Side-chain replacements in a minibinder against a Leptospira protein

The target was a putative phage-related protein from Leptospira.

Target sequence: MSTKWKILYFTEKEDQPSEIEIFINSKDERNQAKIFAWLDKLAELGPNLPRPYADLLIDGIHELRIKLSGSQIRILYFFCYKDYIILTNQFVKNTDKVPKAEINKAIKRRETFLQKYTEKILKELNL

Starting binder sequence: LEELMRKIAELVKEIVRLIAEGKYDEAKEKIKELHRLRNELHRKAKESGSKKAERRARRHIFREEQKVWKMAKKVGGEKVPLRGLFLNPV

Predicted starting complex, target first:
Amino acid sequence: MSTKWKILYFTEKEDQPSEIEIFINSKDERNQAKIFAWLDKLAELGPNLPRPYADLLIDGIHELRIKLSGSQIRILYFFCYKDYIILTNQFVKNTDKVPKAEINKAIKRRETFLQKYTEKILKELNL
Amino acid sequence: LEELMRKIAELVKEIVRLIAEGKYDEAKEKIKELHRLRNELHRKAKESGSKKAERRARRHIFREEQKVWKMAKKVGGEKVPLRGLFLNPV
């Protein structure tokens, strides 16, 4: 019996919405439902979510690929603490290459997240 | 499922009030309870076997937690030590 992965959104400040939440809130109900459906699939399958829906980029940074109303959306994420997935940032892919700046942002956000939140802290918050 | 969604909405109203009143320690404890109810809602939605119910649960949680974020931003970040408040799971 597989355990469902826990998806959390990285936030720069603990009292403000994350970049991911701002992105989701900017979409109409239909596109929001589509995003949440894909996040549910990611939570269910974790590292087993196959190409072309997910891919490993570099340094443990992964991308989730979503098509929304003609736009190619990417959400970057990483795995930690056995059963957590942390969403770091999103962007619209306009070229064949993932922008290096977005990958570097995800790496830096991973470092910041792991410094702030141990597994014990997450469990104490019922996360 | 509907009962738990109602409980979550009521708890969020209380959390928003506590933040507005500057009662941040109480708000923090209620946020921990909110996370517990969220986990229960997701579990019940999955147990129903309905992907529609799962999407409804995620949407409800997203909408309700936005209300807490909005109030926390309104009262100013320097006064709100709500660690982990905005780590929102699916």

All structures and binding outcomes described here were predicted by computation, and none was measured.

1. The first mutant carried R58F in helix 3 of the binder, where the arginine had rested on target F36 and formed a salt bridge with target D40. It came out ahead of the starting design in the prediction and became the baseline, the best design so far and the parent of the next mutant. F58 lay against target E21, I24, N25 and F36. The ring probably covered this partly nonpolar patch better than arginine had, while binder K46 took up a salt bridge with target D40.

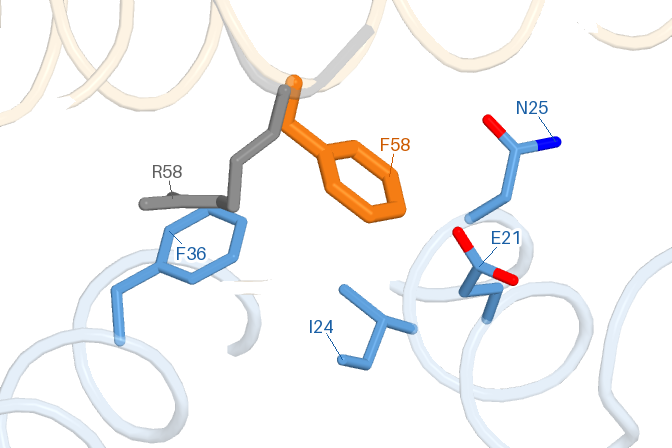
R58F among target E21, I24, N25 and F36, with the old binder laid onto the new pose, the old side chain gray, the new one orange and target residues blue. Only one of the repeated predictions is pictured each time, with dashes for its possible hydrogen bonds; the text counts only contacts that most of the models share.

2. E33D in helix 2, E65F in helix 3 and L82R in the binder's C-terminal loop were combined. E33 had grazed target N126, E65 had sat near the like charge of target E21, and L82 had grazed target E14. Predicted binding was weaker, and the baseline stood. R82 formed a salt bridge with target D15, but D33 and F65 found no lasting partner, and binder K32 and H35 lost contacts at target L125 and N126. No single replacement could be blamed.

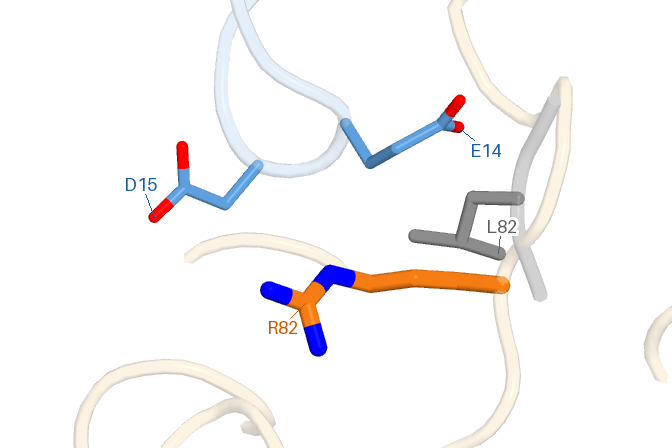
L82R beside target E14 and D15.

3. F58Q put a polar amide in place of the ring that lay on target E21, I24, N25 and F36. The mutant came out behind in the prediction and was set aside. Q58 reached only target F36, which suggested that the broad coverage of the ring had mattered.

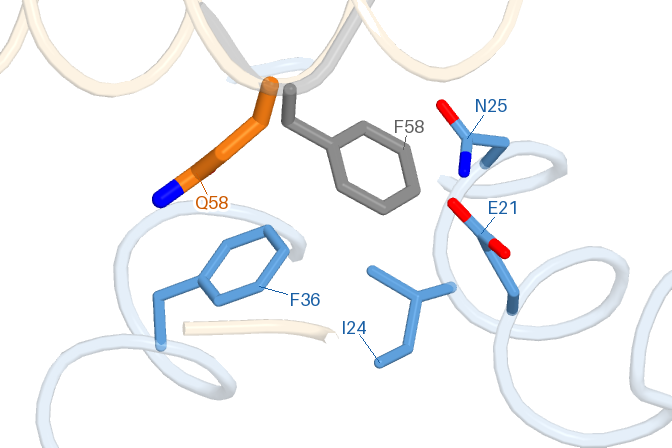
F58Q with target E21, I24, N25 and F36.

4. F58Y added a hydroxyl to the same ring, alongside K28I, at a helix 2 position without regular target contact, and L82H, at the edge of target E14. Predicted binding was far weaker, and none of the three was kept. The complex could not be modelled reliably. The hydroxyl may have been hard to accommodate in the patch, but its effect was not isolated.

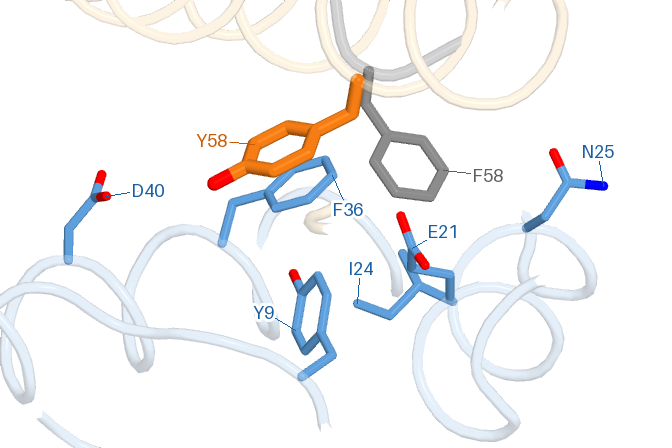
F58Y laid onto the earlier design's pose, with target Y9, E21, I24, N25, F36 and D40.

5. F58L placed an aliphatic side chain at the ring's site, while E33P and L82I altered residues that had brushed target N126 and E14, respectively. The prediction put this mutant behind the baseline, which was retained. I82 met target D15, P33 made no persistent contact, and L58 held only target F36. Reduced coverage was again a plausible cost, and proline may have disturbed helix 2, which lost contacts with target L125 through L127.

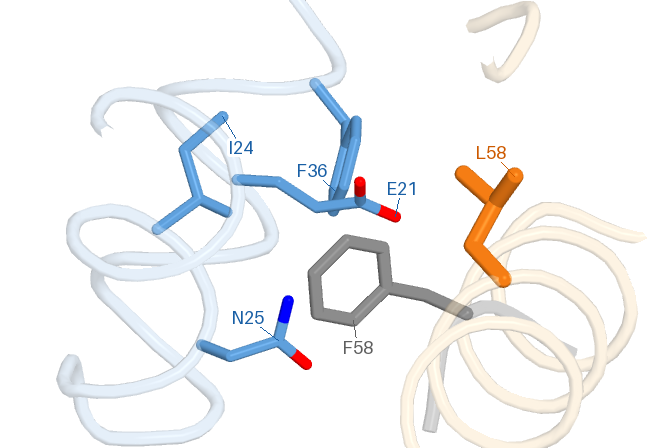
F58L with target E21, I24, N25 and F36.

6. E54Q and K73L in helix 3 accompanied F86I in the loop. E54 had been near target D40, K73 had lacked a regular partner, and F86 had lain on target T11, Q16 and P17. The mutant fell far behind in the prediction and was dropped. With no dependable placement of the binder, contacts could not explain the loss.

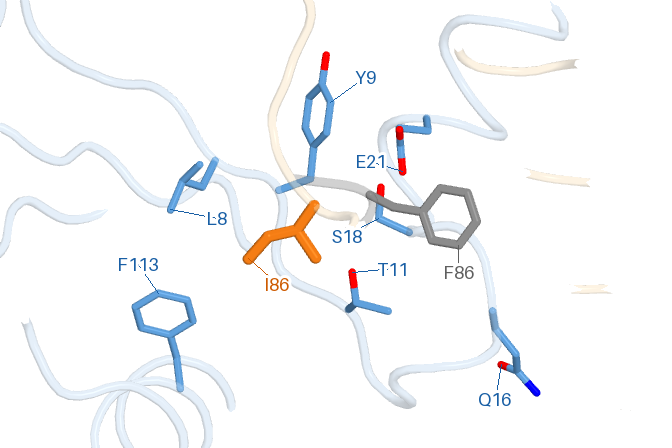
F86I with target L8, Y9, T11, Q16, S18, E21 and F113.

7. R55K exchanged one positive residue for another in helix 3, where arginine had leaned on target E29 and Q32. Predicted binding weakened greatly, so the arginine stayed. K55 only skimmed target A33, while binder F58 lost target E21 and I24 and binder K51 lost target A37. Charge alone was evidently insufficient, and packing at this position probably helped to seat the helix.

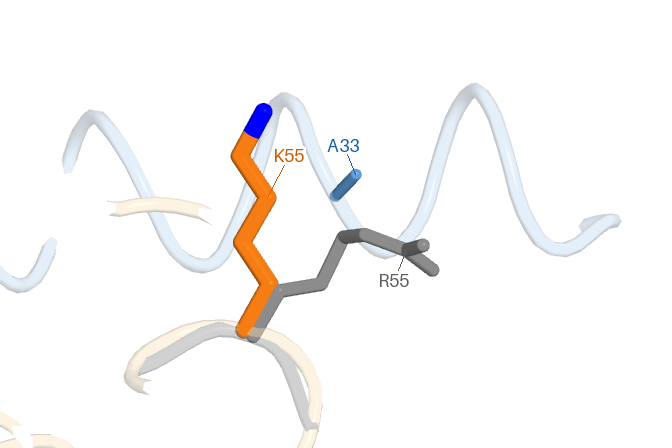
R55K near target A33, with the old binder laid onto the new pose.

8. R38F changed a helix 2 residue in slight contact with target L127, and L87R changed a loop residue nestled against target L8 and L127. The pair came out far behind in the prediction and was discarded. No trustworthy complex emerged. Placing a charge between two leucines was a likely penalty, although R38F could have contributed.

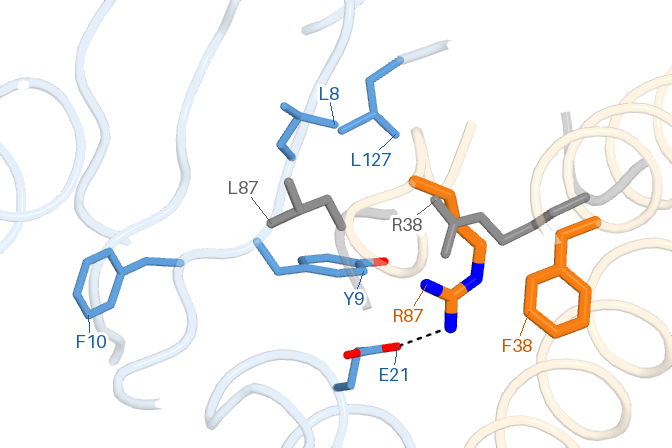
L87R and R38F with target L8, Y9, F10, E21 and L127.

9. K28M was paired with L82R. The lysine had made no sustained contact, and the leucine had just reached target E14. Predicted binding was essentially unchanged, and the baseline was kept. M28 settled on target L125 and R82 on target E14, but these added contacts apparently brought little net benefit.

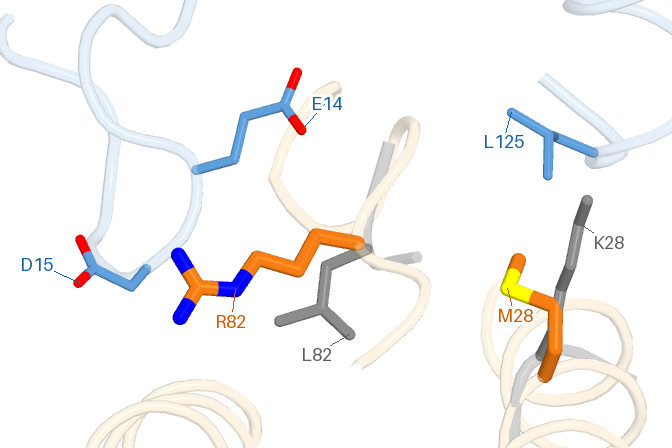
L82R and K28M with target E14, D15 and L125.

10. V80F, G84I and N88E all fell in the loop. V80 had no stable partner, the G84 backbone had hydrogen-bonded to target Y117, and N88 had touched target Y9 and hydrogen-bonded to target E21. Binding was predicted to be far weaker, and the set was rejected. The binder could not be placed with confidence. Repulsion between E88 and target E21, or lost backbone freedom at position 84, could have been responsible.

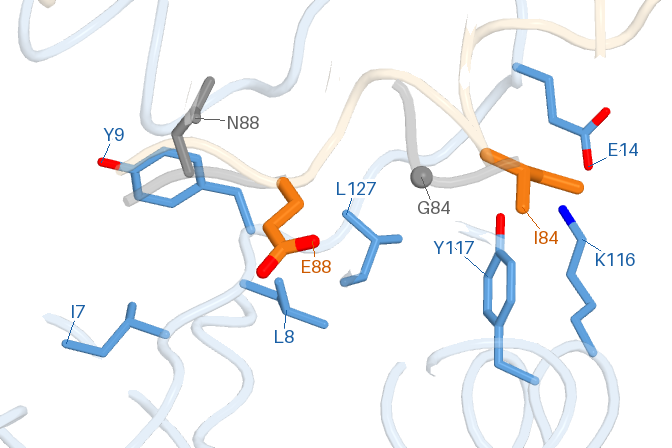
N88E and G84I laid onto the earlier design's pose, with target I7, L8, Y9, E14, K116, Y117 and L127.

11. K32F and H35F put two phenyl rings on helix 2. K32 had contacted target L125 and N126, and H35 had hydrogen-bonded to the backbone of target L125 while touching N126 and L127. This mutant came out behind in the prediction and went no further. Both rings reached only target L125, F32 marginally, and that packing perhaps failed to repay the lost hydrogen bonds.

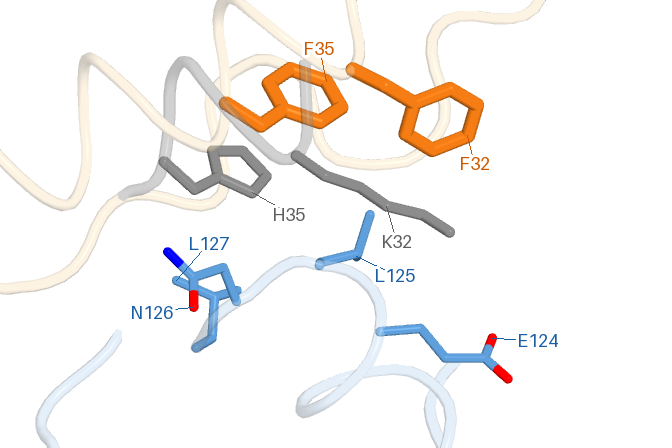
H35F and K32F with target E124, L125, N126 and L127.

12. R55K, F58I and N88L were made together. R55 had lain on target E29 and Q32, F58 on the patch around target I24 and F36, and N88 against target Y9 and E21. The prediction left the mutant far behind the baseline, which remained in place. No reliable structure resulted. R55K had been very costly alone and may have sufficed, so the other replacements could not be judged.

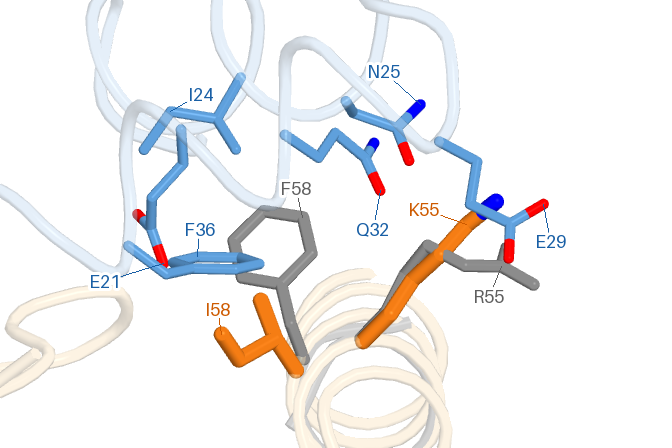
R55K and F58I laid onto the earlier design's pose, with target E21, I24, N25, E29, Q32 and F36.

13. R83T shortened a loop residue that had rested on target E14 and Y117. The mutant came out about level in the prediction and was not adopted. T83 kept target Y117 and traded E14 for L125, suggesting that this position did not depend on a positive charge.

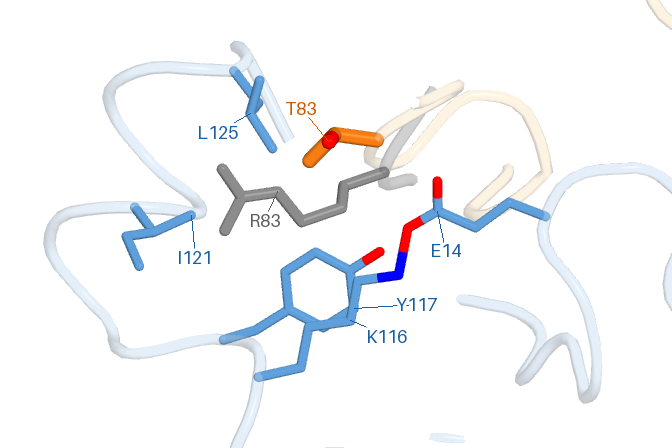
R83T with target E14, K116, Y117, I121 and L125.

14. K73Y replaced a helix 3 lysine that had no consistent target contact. Predicted binding was weaker, and lysine was retained. Y73 merely brushed target D15, so the contacts explained little. Losing a positive charge near an acidic loop of the target was one possible cause.

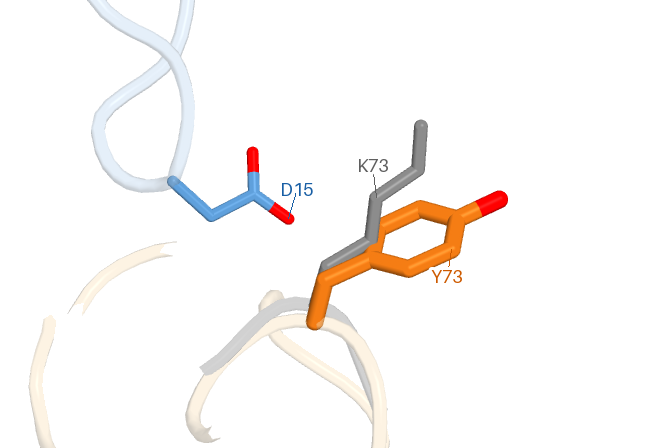
K73Y beside target D15.

15. E54R reversed the charge of the helix 3 residue that had sat close to target D40. Predicted binding was stronger, and this mutant became the baseline. R54 formed a salt bridge with target D40 and lay against target F36, while binder K46 and K51 gave up their bridges to that aspartate. Turning repulsion into attraction, with added packing, was the likely gain.

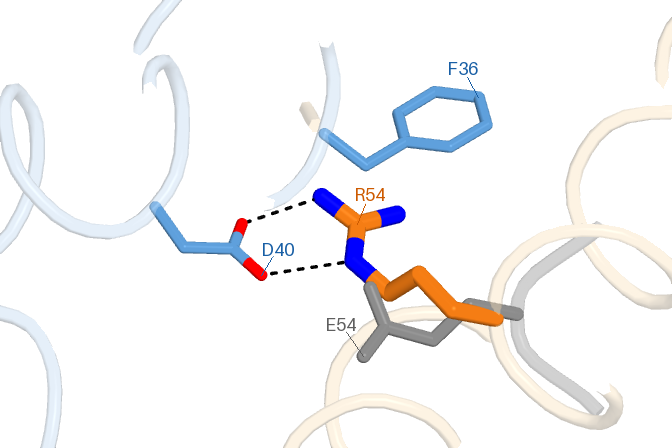
E54R with target F36 and D40.

16. N88H altered the loop asparagine that had touched target Y9 and hydrogen-bonded to target E21. The prediction showed no clear difference, and asparagine stayed. H88 kept the contact with Y9 without the hydrogen bond, and binder K46 regained its bridge to target D40. The hydrogen bond therefore seemed dispensable.

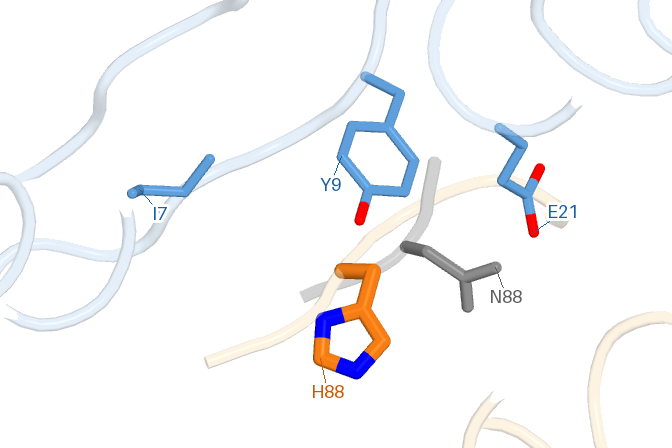
N88H with target I7, Y9 and E21.

17. R55V was combined with F86M. In the baseline, R55 had touched target Q32 and formed a salt bridge with target E29, and F86 had covered target E14, D15 and Q16. The pair came out ahead in the prediction, and both were carried forward. V55 fitted against target E29, Q32 and A33, binder R59 gained contact with E29 and a hydrogen bond to Q32, and M86 only grazed target T11 and E14. Compact valine may have supplied the packing that lysine had not, though neither replacement was tested alone.

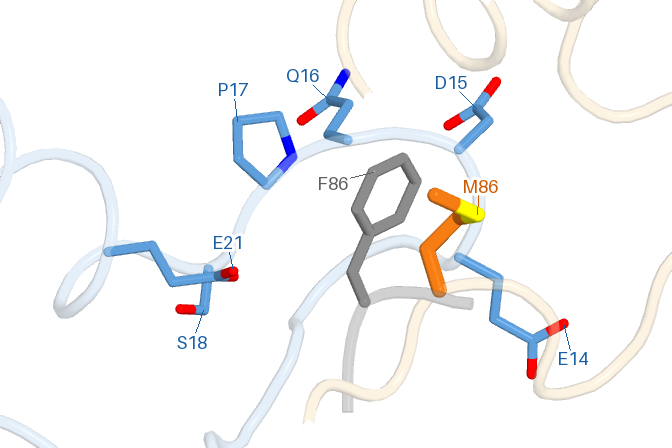
F86M with target E14, D15, Q16, P17, S18 and E21.

18. H35R in helix 2 joined G77S and M86G in the loop. H35 had engaged target L125 through L127, whereas G77 had lightly touched target D15, and M86 target T11 and E14. Binding was predicted to be stronger, and all three entered the baseline. S77 hydrogen-bonded to target D15, and both the G86 backbone and binder W69 hydrogen-bonded to target E14. R35 scarcely reached target L125, and binder K32 lost its hold on target E124 through N126. The new bonds plausibly outweighed the losses on helix 2, but the credit belonged to the set.

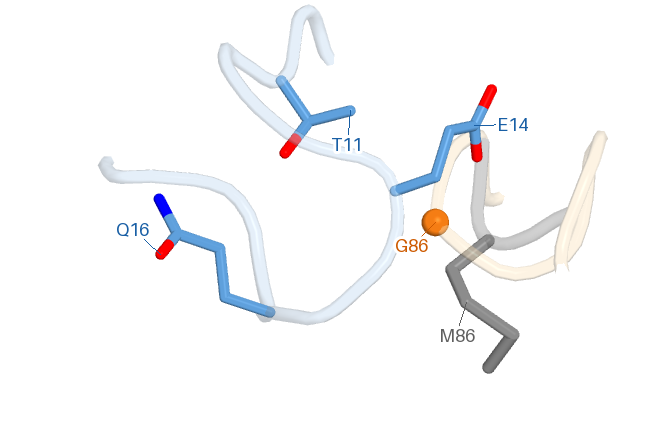
M86G with target T11, E14 and Q16.

19. R54K and F62I were both made in helix 3. R54 had engaged target F36 and D40, and F62 had spanned target P17, E21, I22 and N25. The mutant came out behind in the prediction and was not kept. K54 preserved the salt bridge but lost target F36, and I62 touched only target E21. Reduced packing at either position could have accounted for the result.

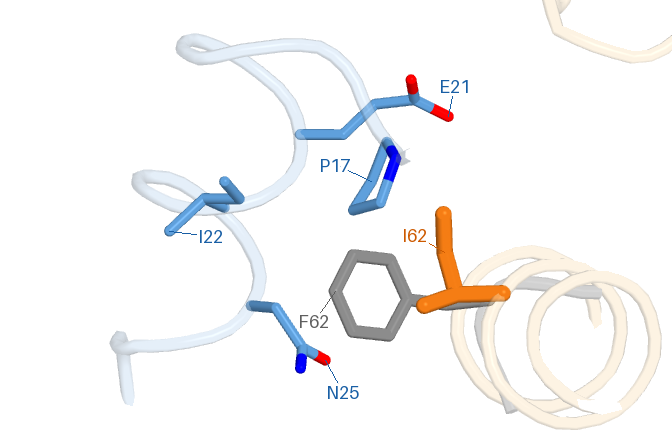
F62I with target P17, E21, I22 and N25.

The best design overall was mutant 18, which differed from the start by H35R, E54R, R55V, R58F, G77S and F86G. Its predicted binding was far stronger than that of the starting design, and its interface was modelled with confidence.

Final binder sequence: LEELMRKIAELVKEIVRLIAEGKYDEAKEKIKELRRLRNELHRKAKESGSKKARVRAFRHIFREEQKVWKMAKKVGSEKVPLRGLGLNPV

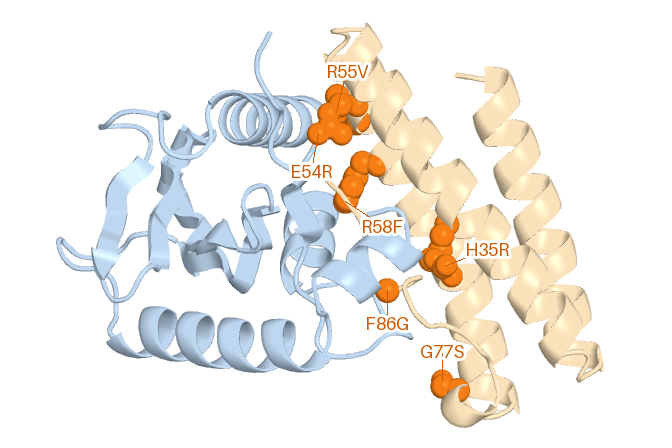
The whole final complex, with the target pale blue, the binder pale orange and the side chains that differ from the start as orange spheres.

The predictions favored an interface carried by binder helix 3 and the C-terminal loop. The clearest preferences, each isolated by a single replacement, were phenylalanine at 58, spread over target E21, I24, N25 and F36, and arginine at 54, paired with target D40. Combined replacements lent weaker support to valine at 55, against target Q32 and A33, and to keeping phenylalanine at 62.

Along target E14 and D15, the favored design offered hydrogen bonds from W69, S77 and the backbones of G84 and G86. Beyond these, binder L87 occupied a nonpolar site formed by target L8, F113, Y117 and L127, and binder N88 and V90 paired backbone to backbone with target Y9 and I7. Threonine at 83 and histidine at 88 were tolerated, and some helix 2 contacts could be given up when others were gained.

The predictions disfavored glutamine or arginine at 58, lysine at 55, glutamate at 54 and tyrosine at 73. They also argued, though only through combined replacements, against tyrosine or aliphatic residues at 58, bulk at 84, a positive charge at 87 and a negative charge at 88.